Client: The target is an ASCH domain-containing protein from Levilactobacillus spicheri, possibly a single domain of it. What is the site like?

Consultant: It spans strands, loops and parts of helices, with many acidic side chains among prolines and tyrosines. Every structure and binding effect we discuss is computed, not measured.

Client: The target sequence is: MTIDSFWHQFRIHHPAITTDTYDAYMLGAEGDVATADHLAALIKAGTKTATTSAYDLYGPDEPLPRVGEYSIVLDGHHQPVCVTQTVVVETVPFLQVSAEHAYHEGEGTRGLKEWRQVHREFFRQEYAASHRPFDEHHLPCVCEVFRVLD

The starting minibinder, 91 residues long, is: RRDARALVAKALDRLAERMSPAEAARVERHAREILEEIGPDEELSEEAVREKMRALARAVRKQRESGGGAAGPVDFSPPLSDVREWLREQR

Each step edits the best binder so far, the baseline. What about E to W at position 51 with G to M at position 72?

Consultant: Binder E51, in helix 3, forms a salt bridge with target R66, while loop residue G72 grazes target A129 and S130. The variant is a far poorer predicted binder and cannot be placed reliably. Losing the bridge may matter, but neither edit is isolated.

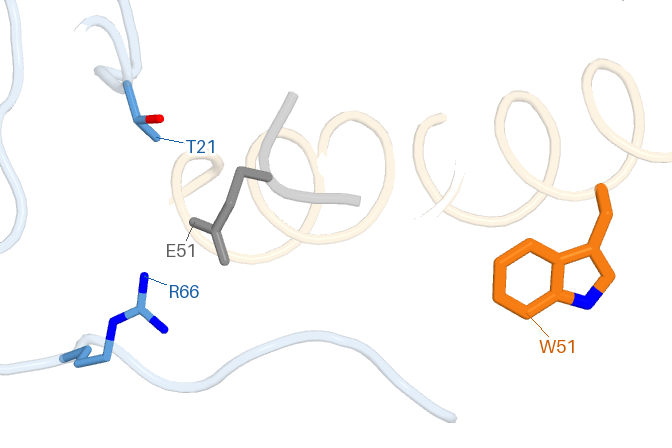
E to W at position 51 on the baseline pose near target T21 and R66, with the old side chain gray, the new orange and target residues blue. Only one of the repeated predictions is pictured each time, with dashes for its possible hydrogen bonds; the text counts only contacts that most of the models share.

Client: And Q to E at position 63?

Consultant: Binder Q63, in helix 3, brushes target Y25 and M26. The edit is predicted to destabilize the complex. The binder sits differently, and its E63 finds no lasting partner. Added negative charge may suit this acidic surface poorly.

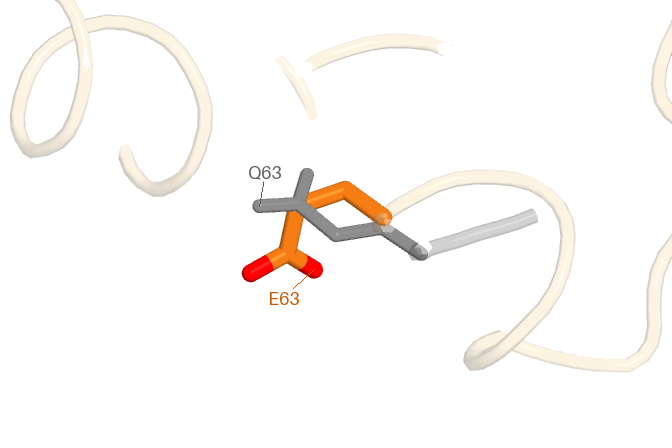
Q to E at position 63, with the old binder overlaid on the new pose.

Client: Suppose that edit comes with G to Y at position 72?

Consultant: Binder Q63 lightly meets target Y25 and M26, as G72 does target A129 and S130. This pair is far less likely to bind, by the model. No dependable pose emerges, so contacts cannot explain why it fares worse than the glutamate alone.

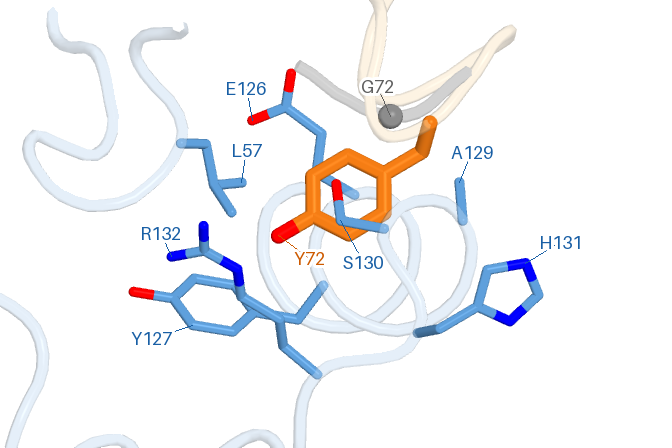
G to Y at position 72 on the baseline pose, near target E126, A129 and S130.

Client: What about K to R at position 10 with Q to E at position 63?

Consultant: Binder K10, in helix 1, has no stable target contact, and Q63 skims target Y25 and M26. The result is a much poorer predicted binder. Its placement is uncertain, leaving the extra loss with arginine unexplained.

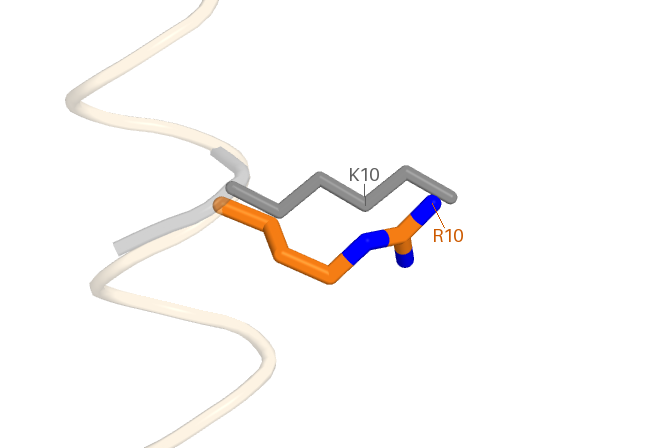
K to R at position 10, overlaid on the baseline pose.

Client: And Q to V at position 63?

Consultant: Again the binder's glutamine beside target Y25 and M26 is replaced. Valine is predicted to destabilize the complex greatly, leaving no reliable pose. Both valine and glutamate lack glutamine's side-chain hydrogen-bond donor, which may be what this spot needs.

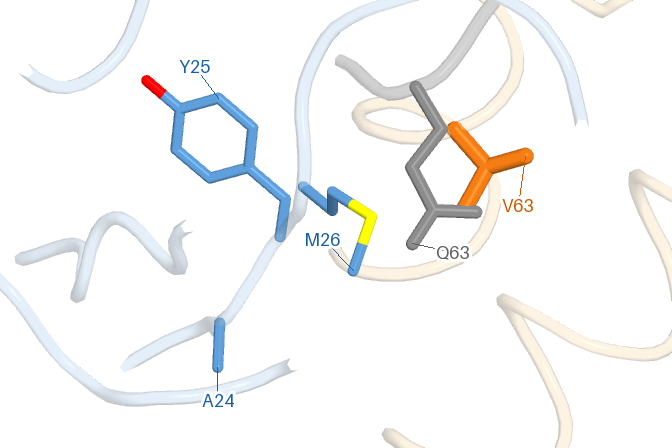
Q to V at position 63 on the baseline pose, beside target A24, Y25 and M26.

Client: How does R to N at position 61 fare?

Consultant: From helix 3, binder R61 hydrogen-bonds to the target's L57 backbone, rests against its Y58 and pairs with its E62. By the model, the variant is far less likely to bind, and its pose is unresolved. Short, neutral asparagine probably cannot span those partners.

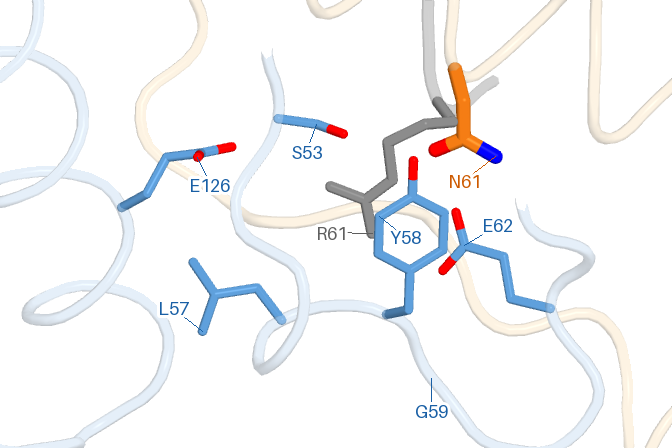
R to N at position 61 on the baseline pose, near target L57, Y58 and E62.

Client: And K to E at position 62?

Consultant: Binder K62, also in helix 3, forms a salt bridge with target D23, lies against target Y25 and hydrogen-bonds to target S71. The reversal gives a poorer predicted binder with no trustworthy placement. Glutamate would plausibly repel that aspartate.

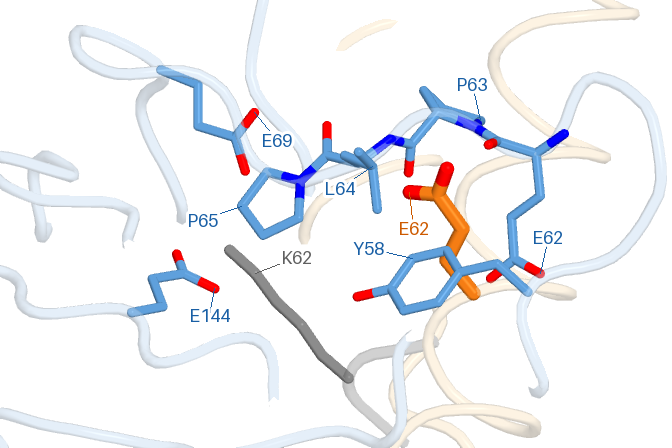
K to E at position 62 on the baseline pose, with target E62, E69 and E144.

Client: What does H to M at position 30 do?

Consultant: Binder H30, in helix 2, leans on target A24. The variant is about as likely to bind, by the model, and is not kept. Methionine only grazes that alanine, while binder A71 gains contact with target E126, so the small changes may cancel.

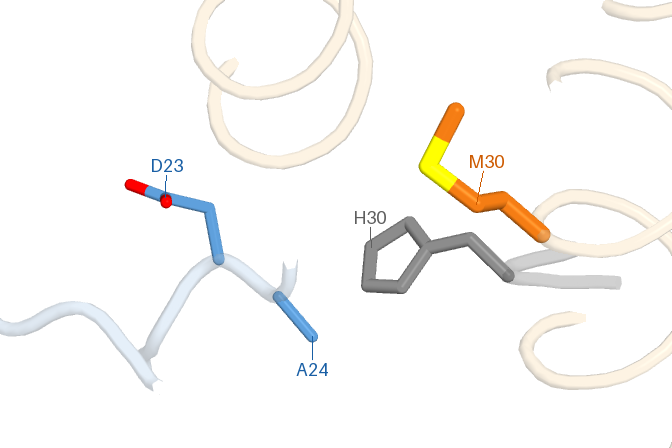
H to M at position 30, beside target D23 and A24.

Client: What about E to Y at position 51 with A to F at position 59?

Consultant: In helix 3, binder E51 pairs with target R66, and A59 skims target D23, A24 and Y25. Together the edits are predicted to destabilize the complex severely, with no clear pose. A lost salt bridge, crowding by phenylalanine, or both could be responsible.

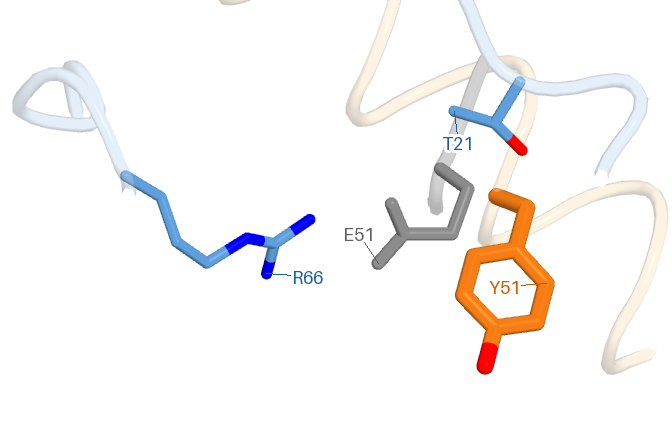
E to Y at position 51 on the baseline pose, near target T21 and R66.

Client: And A to I at position 55?

Consultant: Binder A55, in helix 3, sits against target D23. Isoleucine makes a far poorer predicted binder that cannot be positioned with confidence. Its branched side chain probably needs more room than this close approach allows.

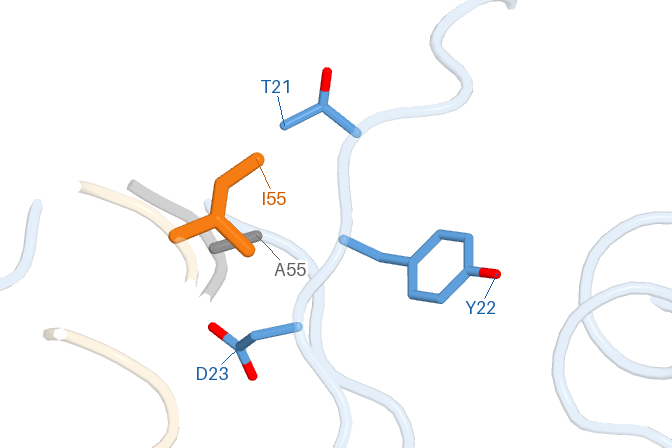
A to I at position 55, beside target T21, Y22 and D23.

Client: How about R to N at position 14 with E to N at position 65?

Consultant: Binder R14, in helix 1, has no lasting target contact. Binder E65, in helix 3, hydrogen-bonds to target T51 and S53 and touches target T52, close to the like charge of target E144. This is a far better predicted binder and becomes the baseline.

Binder N65 hydrogen-bonds to the target's T52 backbone and rests on its S53, while binder N14 brushes target D61. The pose shifts: binder R18 and R26 gain salt bridges with target E62 and E30, while binder R29, E33 and E37 lose contacts with target H78, I3 and Y22, respectively. Relieving repulsion while keeping hydrogen bonding is a plausible reason, though neither edit can be credited alone.

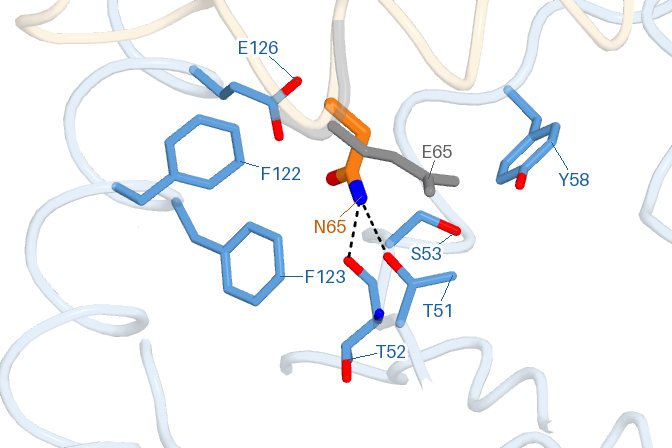
E to N at position 65, near target T51, T52 and S53.

Client: From that baseline, what about P to V at position 78?

Consultant: Binder P78, in helix 4, nestles against target M26 and H78. The variant is much less likely to bind, by the model. Valine holds no steady contact, and the pose shifts, restoring helix 2 contacts with target H78 and A24 but separating binder R18 from target E62. Proline's rigid ring may help position helix 4.

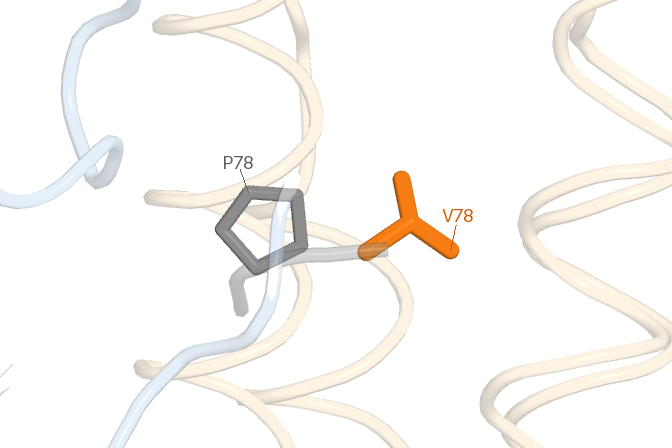
P to V at position 78, with the old binder overlaid on the new pose.

Client: And G to Y at position 72 by itself?

Consultant: In this baseline, the binder's G72 has no stable target partner. The edit is predicted to stabilize the complex and is carried forward. Tyrosine only grazes target A29, while target E126 trades a salt bridge with binder R61 for a hydrogen bond to the binder's A70 backbone. The benefit may come indirectly, through loop shape. Its earlier showing, alongside glutamate at position 63 on the starting design, suggests that context matters.

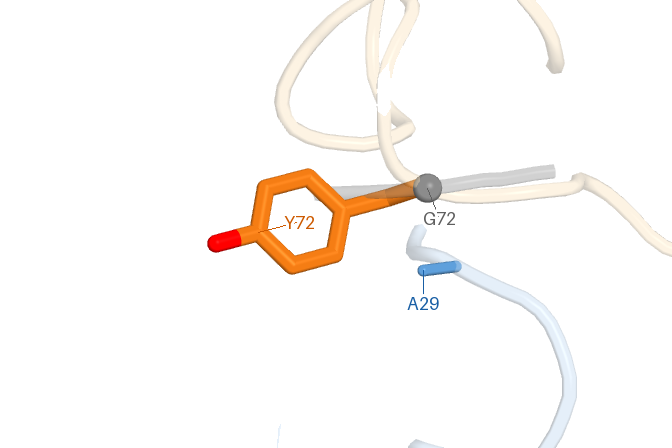
G to Y at position 72, beside target A29.

Client: What happens with K to F at position 52?

Consultant: Binder K52, in helix 3, hydrogen-bonds to the target's Y22 backbone. This step yields a far poorer predicted binder. Phenylalanine finds no lasting partner, the pose moves, and binder R18 and R26 lose their salt bridges. The lysine's bond, which the ring cannot make, may hold the orientation.

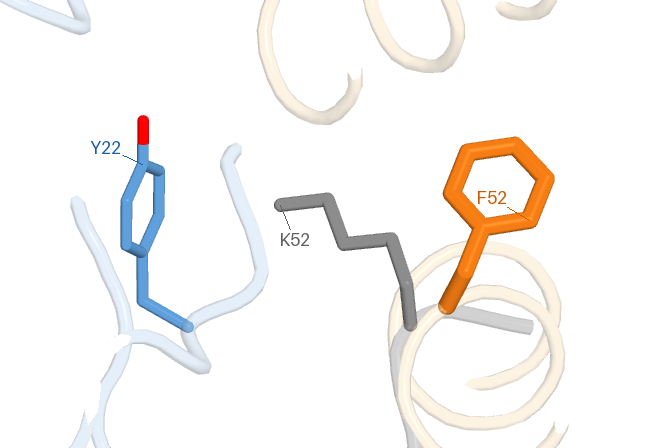
K to F at position 52, beside target Y22.

Client: And K to Y at position 62 with N to L at position 65?

Consultant: Binder K62 engages target D23, Y25 and S71, while N65 hydrogen-bonds to target T51 and the T52 backbone. The pair is predicted to destabilize the complex strongly, and no reliable pose remains. Tyrosine lacks the charge and leucine the polar amide, so either could contribute.

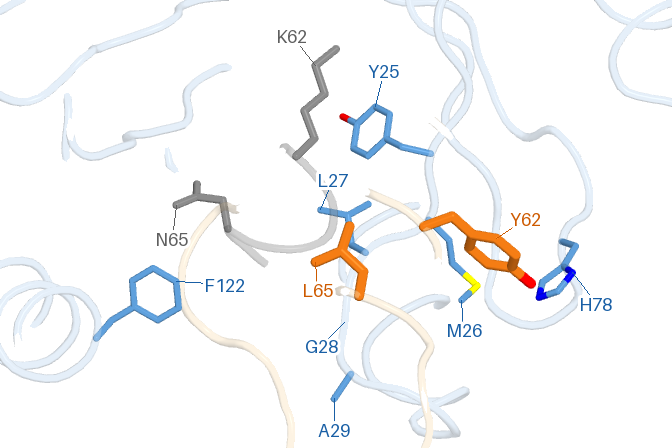
K to Y at position 62 and N to L at position 65 on the baseline pose, with target Y25, L27 and F122.

Client: What about R to W at position 58 with Q to W at position 63?

Consultant: Binder R58, in helix 3, lies along target P63, L64 and P65 and forms salt bridges with target E69 and E144. Binder Q63 now rests against target Y25 and M26, hydrogen-bonding to the latter's backbone. By the model, this variant is far less likely to bind, with its placement unresolved. The bulky rings may both crowd the interface and remove polar bonds.

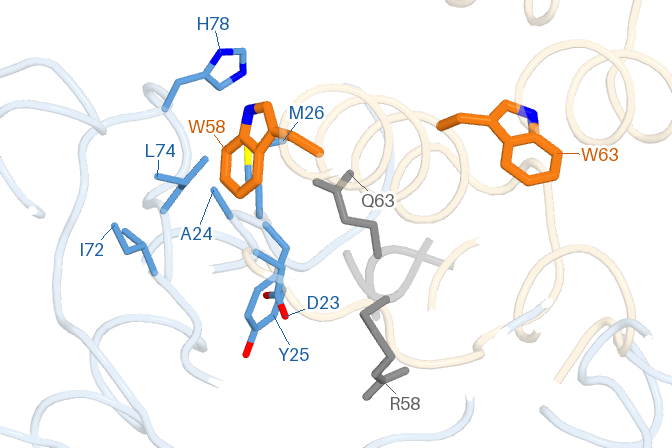
R to W at position 58 and Q to W at position 63 on the baseline pose, with target D23, Y25 and M26.

Client: And N to V at position 14 with R to K at position 58?

Consultant: Binder N14 brushes target D61, and R58 bridges target E69 and E144. The outcome is a much poorer predicted binder. Valine makes no stable contact, while lysine touches target D23 and P63 and keeps only the E69 bridge. The pose shifts, parting binder R18 from target E62. Arginine's broad charged group may be needed to reach both glutamates, but the edits are not separated.

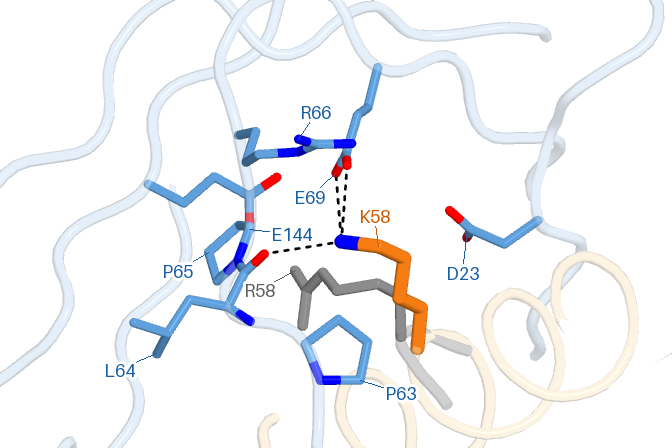
R to K at position 58, near target D23, P63, E69 and E144.

Client: Which design is best overall?

Consultant: It carries R to N at position 14, E to N at position 65 and G to Y at position 72. It is a far better predicted binder than the start, with a confidently modelled interface: RRDARALVAKALDNLAERMSPAEAARVERHAREILEEIGPDEELSEEAVREKMRALARAVRKQRNSGGGAAYPVDFSPPLSDVREWLREQR

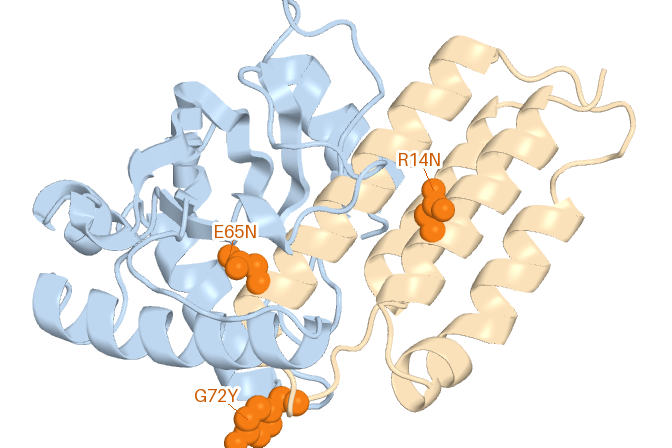
The final complex, with the target pale blue, the binder pale orange and side chains that differ from the start as orange spheres.

Client: So what does this target want from a binder?

Consultant: The predictions favor a helix 3 that offers long, positive side chains to the target's acids, through binder R58, R61 and K62, with the untested R54 alongside. They also favor hydrogen-bond donors at binder positions 52 and 63, a small residue at 55 and proline at 78. Neutral asparagine at 65, paired with asparagine at 14, suits the site, and in that setting so does tyrosine at 72. Salt bridges from binder R18 and R26 accompany the favored pose.

The predictions argue against acidic residues at binder positions 62 and 63, extra bulk at 55, shortening R61, and trading the polar contacts of helix 3 for hydrophobic or aromatic side chains.